Side-chain replacements in a minibinder against single-stranded DNA-binding protein

The target is single-stranded DNA-binding protein, which coats and protects exposed DNA during replication and repair. The site is a surface of β-strands and an adjoining loop, where charged side chains lie among hydrophobic and aromatic ones.

Target sequence: MASVNKVIIVGNLGADPETRYMPSGDAVTNIRVATTDRYKDKASGEMKEATEWHRIAFFGRLAEIAGEYLKKGSQVYIEGRLKTRQWEKDGQKQYSTEIVADQMQMLGKAPGERGAAGSDVPPGDGFEGDDEIPL

Starting binder, a helical design of 70 residues: SPAIENALEEAEDPDNFDSFFEDIVPIMDREELEELLDRLYELQADAEDEEDADNIWMYITMLEYILDRL

Predicted structure:
């Protein structure tokens, strides 16, 4: 039976990573990543935003890299899988879902954490053709 | 379980992280560790603020790492 458990996230860190080490030297890193959708509110006609927070855990070498290079506000690409724990409390099922990362790419740094320009295709603000390849 | 209740109390202080995994976790069997993990998730959910929740979450992540290797 074929199956897939795959999550892809592009978003920004909500806080600096937390990293800890086993005595063996193996690392564990935790981050929270925000993804934000913009949409037009039908009632008001205003553009609004909805933000979803994702808990992502890293292990081993990937944890070392994430902990060393990511900071609050860093933009990151993550591939991983969902992991859900279920237990009972007072006869009711409880659930917690996290992402376990398999891959990570840094896409940019938080504003103000580097003195350089951020992620940064210059805006194509002179033209609005939707069927053209972005510059 | 007295061992689990002691472990939960220790986990509320991030300064106890190293001793928790060096002294407390190794004396527990798999069933105890699975129960401890469930209880840590509840402690995280009940935390007063995000800093406390994130500190508990680090205990959770490390314990899950260890359980995967038993």
């Amino acid at each position: 039976m074929a199956s897939v458990n795959k999550v892809i996230i592009v978003g920004n860190l909500g806080a600096d990573p937390e990293t800890r080490y086993m005595p063996s030297g193996d690392a564990v890193t935790n981050i929270r990543v925000a993804t934000t959708d913009r949409y037009k509110d039908k009632a008001s006609g205003e553009m609004k935003e909805a933000t979803e927070w994702h808990r992502i855990a890293f292990f081993g070498r990937l944890a070392e890299i994430a902990g060393e290079y990511l900071k609050k506000g860093s933009q990151v690409y993550i591939e991983g899988r969902l992991k859900t724990r279920q237990w009972e409390k007072d006869g009711q099922k409880q659930y917690s879902t996290e992402i376990v990362a398999d891959q990570m790419q840094m896409l940019g740094k938080a504003p103000g954490e580097r003195g350089a320009a951020g992620s940064d295709v210059p805006p194509g603000d002179g033209f609005e053709g939707d069927d053209e390849i972005p510059l | 379980s007295p061992a689990i209740e002691n472990a939960l109390e220790e986990a509320e202080d991030p300064d106890n992280f190293d001793s928790f995994f060096e002294d407390i976790v190794p004396i527990m069997d798999r069933e105890e560790l699975e129960e401890l993990l469930d209880r840590l998730y509840e402690l995280q959910a009940d935390a007063e603020d995000e800093e406390d929740a994130d500190n508990i979450w680090m205990y959770i992540t490390m314990l899950e790492y260890i359980l995967d290797r038993l």

Initially, binder helix 3 lies against target R85, W87 and K89, helix 4 crosses the strands around target V28, N30 and R32, and helix 2 reaches target R20. All structures and changes in binding described here are computed, and none has been checked by experiment. Each mutant is made from, and compared with, the running best, which begins as the starting design.

(1) M58F, in helix 4, gives a predicted loss. The methionine rests against target E18, T19, R20, V28 and N30, and phenylalanine keeps all but T19. A rigid ring may follow this surface less well than a flexible chain. The starting design stays.

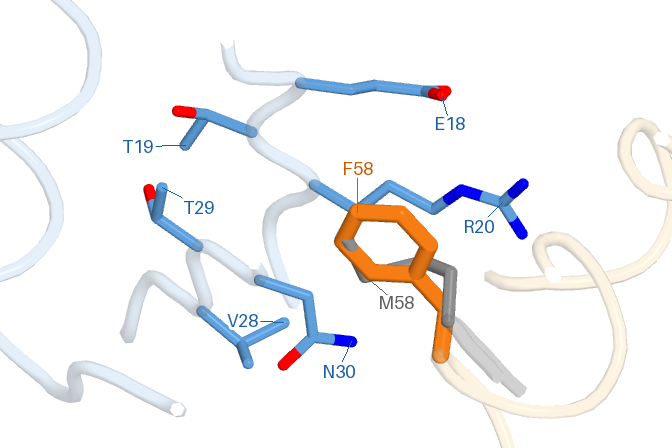
M58F beside target E18, T19, R20, V28 and N30, with the old side chain gray, the new one orange and target residues blue. Each close-up shows one of several predicted models, with close polar atoms joined by dashes; the description keeps to bonds found in a majority of the models.

(2) Combining D23E with M58F also brings a predicted loss, and neither is kept. Binder position 23, in helix 2, has no lasting target contact with either acid. Binder F58 now retains all the methionine's partners, so losing target T19 cannot be the general explanation.

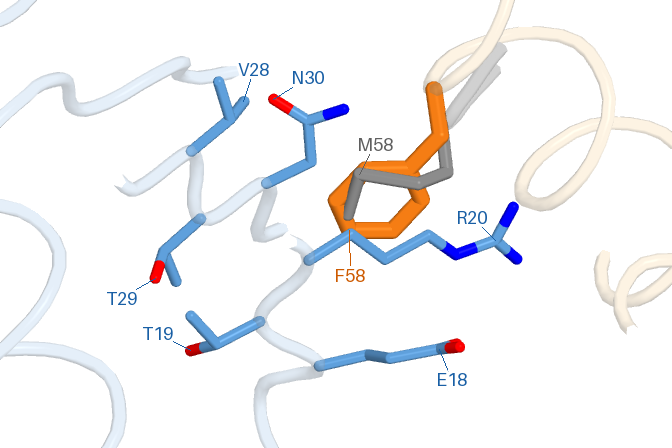
M58F among target E18, T19, R20, V28 and N30.

(3) E42D, in helix 3, yields a predicted gain and enters the running best. Glutamate lies against target W87 and K89, whereas aspartate hydrogen-bonds to W87 while still touching K89. The shorter chain may position the same charge more favorably in this background.

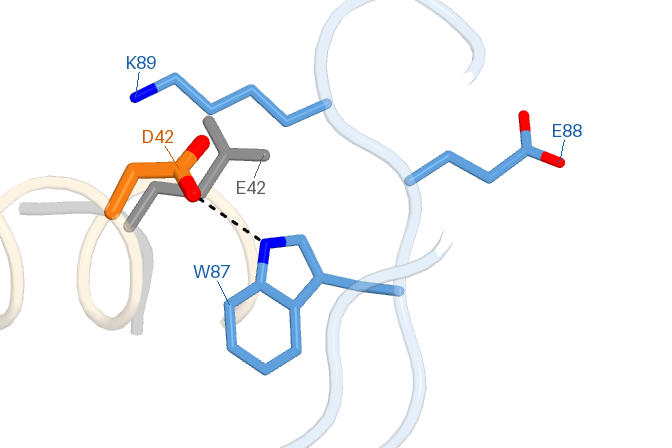
E42D with target W87, E88 and K89.

(4) With D18Y, in helix 2, predicted binding is essentially unchanged. Both side chains only graze target Y21, which probably leaves the larger ring little to contribute. The binder keeps D18.

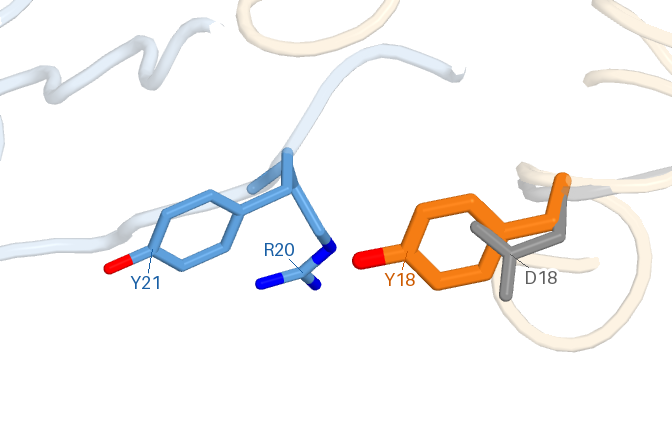
D18Y near target R20 and Y21.

(5) F17Y and Y65M together make no appreciable predicted difference and are not carried forward. Either ring at binder position 17 leans on target R20. In helix 4, methionine preserves the tyrosine's contacts with target M22, D26 and F59 but lacks its hydrogen bond to D26. A new salt bridge from binder R69 to that aspartate may compensate.

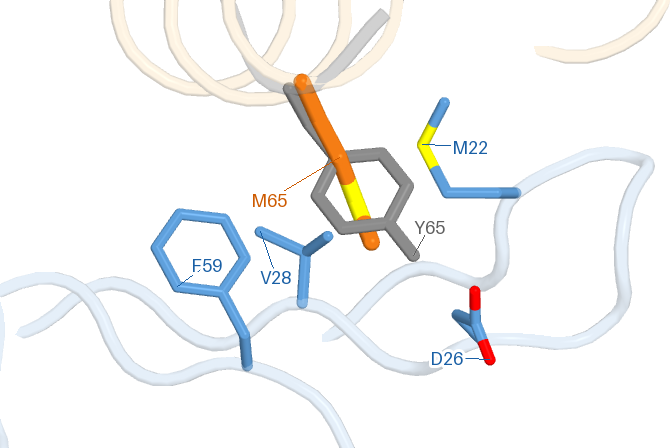
Y65M with target M22, D26, V28 and F59.

(6) The pair D54F and M58F produces a large predicted loss and is discarded. Binder D54, in helix 4, gives up its salt bridge to target R32 for ring contacts with target E18 and N30, while binder F58 lacks the contact with target T19. Either replacement could be responsible.

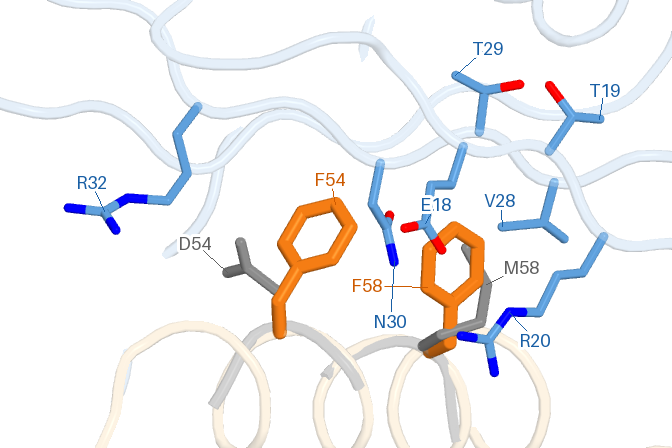
D54F and M58F against target E18, R20, V28, N30 and R32.

(7) M58F alone, now in the design carrying D42, shows a large predicted loss, so a drop of this size does not require D54F. The ring keeps the methionine's partners, binder N55 gains a hydrogen bond to target R20, and binder Y65 leaves target M22. These contacts do not readily explain the magnitude. M58 stays.

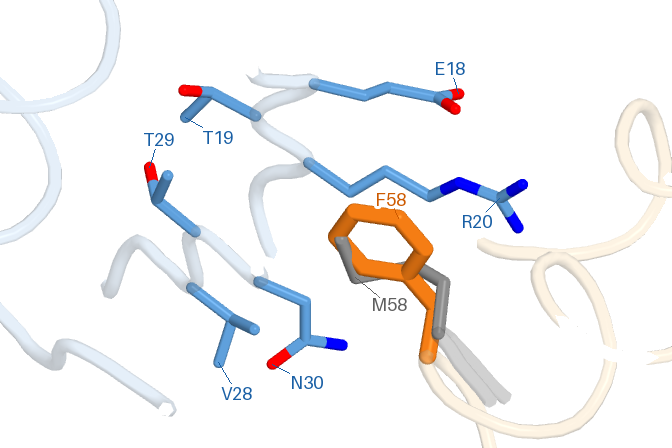
M58F facing target E18, T19, R20, V28 and N30.

(8) Y65K leaves the prediction about level, and the tyrosine is retained. Lysine still lies along target M22 and F59 but loses D26, which pairs with binder R69 instead. Target R85 exchanges binder E34 and L37 for I60 and E64, so gains and losses may cancel.

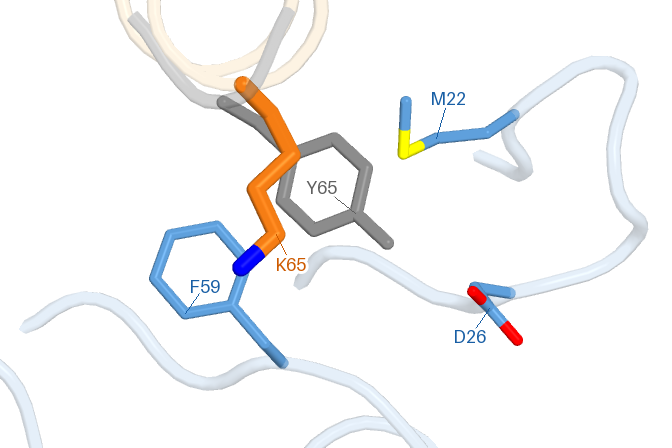
Y65K beside target M22, D26 and F59.

(9) For F17D with M62Y, the result is a large predicted loss, and both are dropped. Aspartate removes the ring that rests on target R20, although binder D18 forms a salt bridge there. In helix 4, binder M62 touches target R20, M22 and V28, whereas tyrosine meets M22 and P23. The missing ring, the added bulk or both may be at fault.

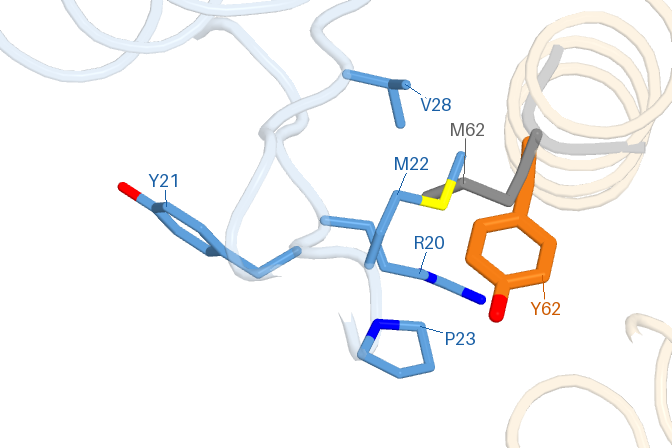
M62Y with target R20, M22, P23 and V28.

(10) L37K and Q44R, both in helix 3, are together predicted to be neutral and are not adopted. Lysine keeps the leucine's contact with target R85 but brings a like charge close to it. Arginine trades the glutamine's hydrogen bond to target R55 for one to target S96 and a salt bridge to target E98, while lying against the positive R55. Attraction and repulsion may roughly balance.

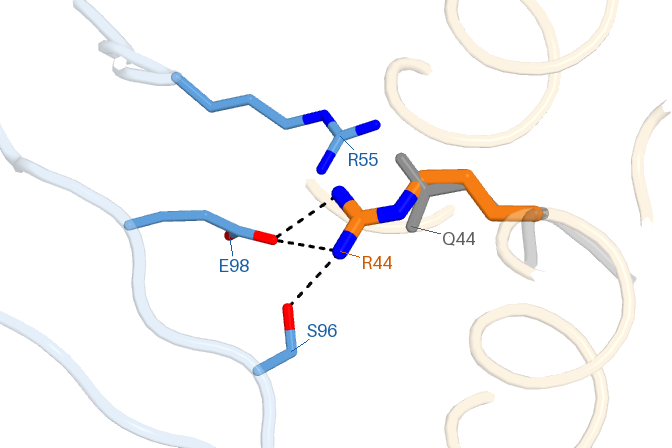
Q44R among target R55, S96 and E98.

(11) D54L leads to a predicted loss, and the aspartate remains. Leucine touches target R32 but cannot form the salt bridge, and binder M58 loses target V28. Charge pairing appears to matter more here than hydrophobic contact.

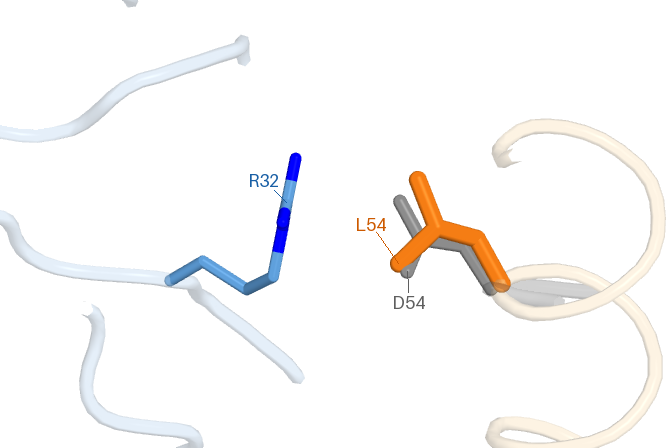
D54L next to target R32.

(12) The mutant carrying W57Y and D68W, both in helix 4, suffers a large predicted loss and is set aside. Tyrosine keeps target N30 and R55 but loses the tryptophan's contacts with I31 and I56 and its hydrogen bond to E98. Binder D68 forms a salt bridge with target K83, whereas W68 finds no stable partner. Reduced aromatic coverage and the missing charge pair are both plausible causes.

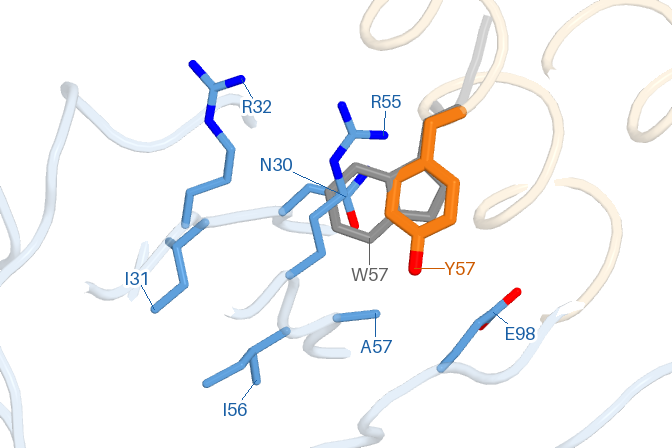
W57Y with target N30, I31, R55, I56 and E98.

(13) E22K with D54F results in a predicted loss, leaving the running best as it is. In helix 2, lysine gives up the glutamate's contact with target P23. Binder F54 touches target E18, N30 and R32 without the salt bridge. This agrees with D54L, although E22K may contribute.

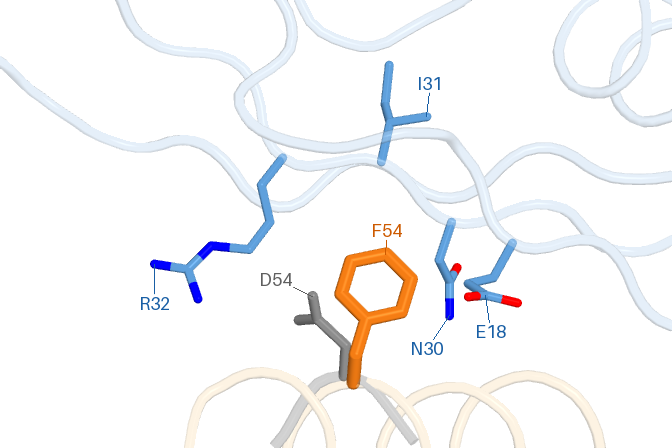
D54F beside target E18, N30 and R32.

(14) On its own, L37K gives a predicted loss and is rejected. Leucine sits against target R85, but lysine makes no persistent contact, perhaps through charge repulsion, and the backbone hydrogen bond between binder E34 and target R85 disappears. By comparison, Q44R seems to offset this cost in mutant 10.

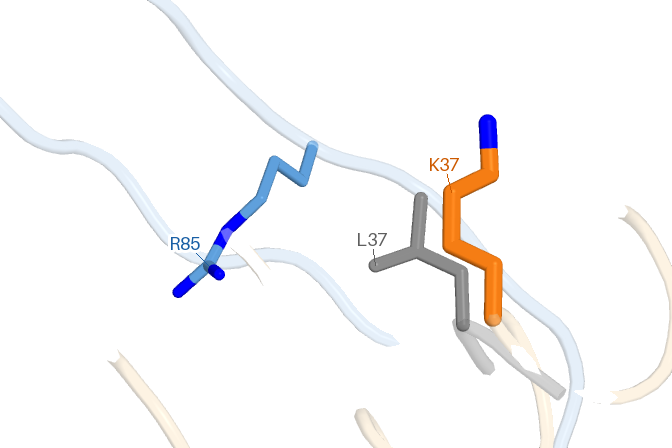
L37K near target R85.

(15) I4V and Q44R deliver a predicted gain, and both join the running best. Binder position 4, in helix 1, has no stable target contact before or after. Arginine again exchanges the hydrogen bond to target R55 for bonds to S96 and E98. Together with the difference between mutants 10 and 14, this suggests that these bonds outweigh repulsion from R55, though an effect of I4V is not excluded.

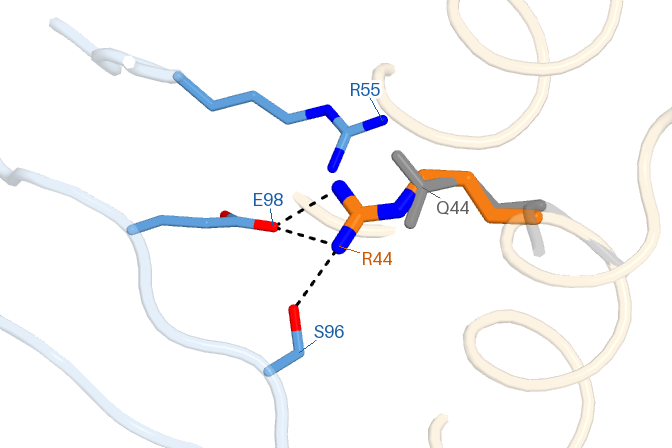
Q44R with target R55, S96 and E98.

(16) N6R with M62G brings a predicted gain, and both are carried forward. Neither side chain at binder position 6, in helix 1, engages the target. Glycine sheds the methionine's contacts with target R20 and V28 and only brushes M22, which binder F17 and F21 now reach. Binder W57 gains a backbone hydrogen bond with target N30 but loses its bond to E98, and binder M58 leaves target T19. Removing bulk may let helix 2 settle closer, but neither replacement is tested alone.

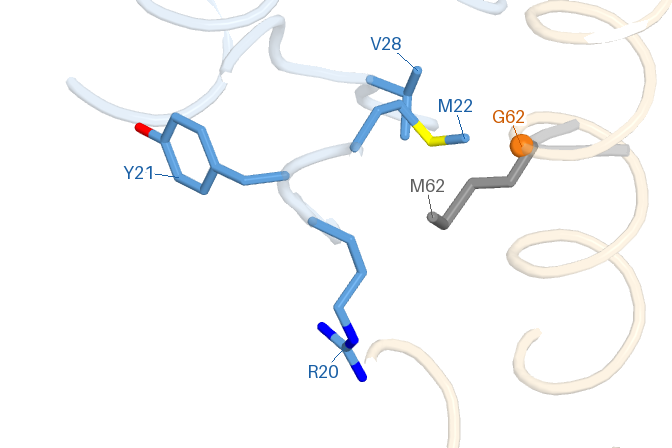
M62G beside target R20, Y21, M22 and V28.

(17) The reversion D42E causes no clear predicted change, so D42 stays. Glutamate now keeps the hydrogen bond to target W87 and, despite losing close packing there, adds a salt bridge to target K89. The advantage of aspartate in mutant 3 therefore seems to depend on the background.

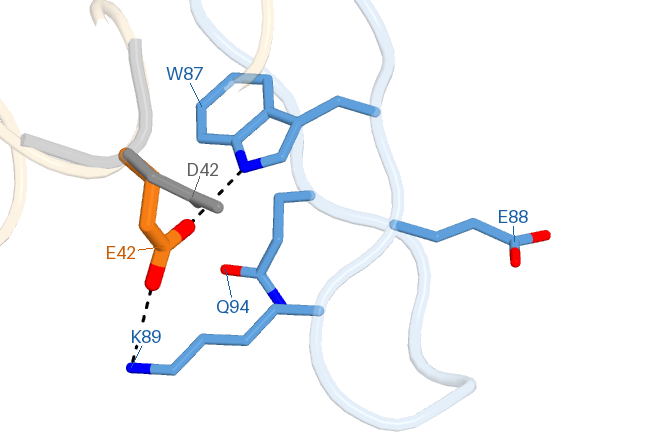
D42E with target W87, E88, K89 and Q94.

The best design overall is mutant 16, which carries I4V, N6R, E42D, Q44R and M62G. It shows a large predicted gain over the start, and its interface is modelled with confidence.

Final sequence: SPAVERALEEAEDPDNFDSFFEDIVPIMDREELEELLDRLYDLRADAEDEEDADNIWMYITGLEYILDRL

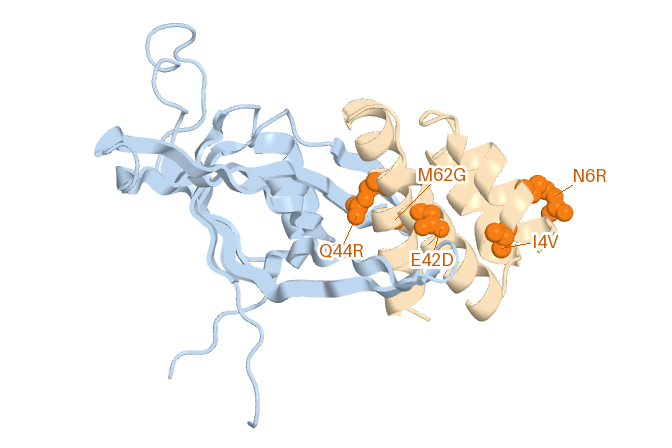
The final complex, with the target pale blue, the binder pale orange and side chains that differ from the start as orange spheres.

The predictions favor a binder whose helices 3 and 4 carry the interface through fitted nonpolar contacts bordered by complementary charges. On helix 3, this means leucine at 37 against target R85, an acid at 42 that hydrogen-bonds to target W87, and arginine at 44 reaching target S96 and E98. On helix 4, it means aspartate at 54 for target R32 and flexible methionine at 58. Paired replacements give less certain support to tryptophan at 57, aspartate at 68, glycine at 62 and, on helix 2, an aromatic ring at 17. Binder E34, D38, Y41 and T61 also line the interface but are untested, while positions 18 and 65 tolerate the replacements tried. The predictions disfavor phenylalanine at 58, lysine at 37 and hydrophobic side chains in place of the acid at 54.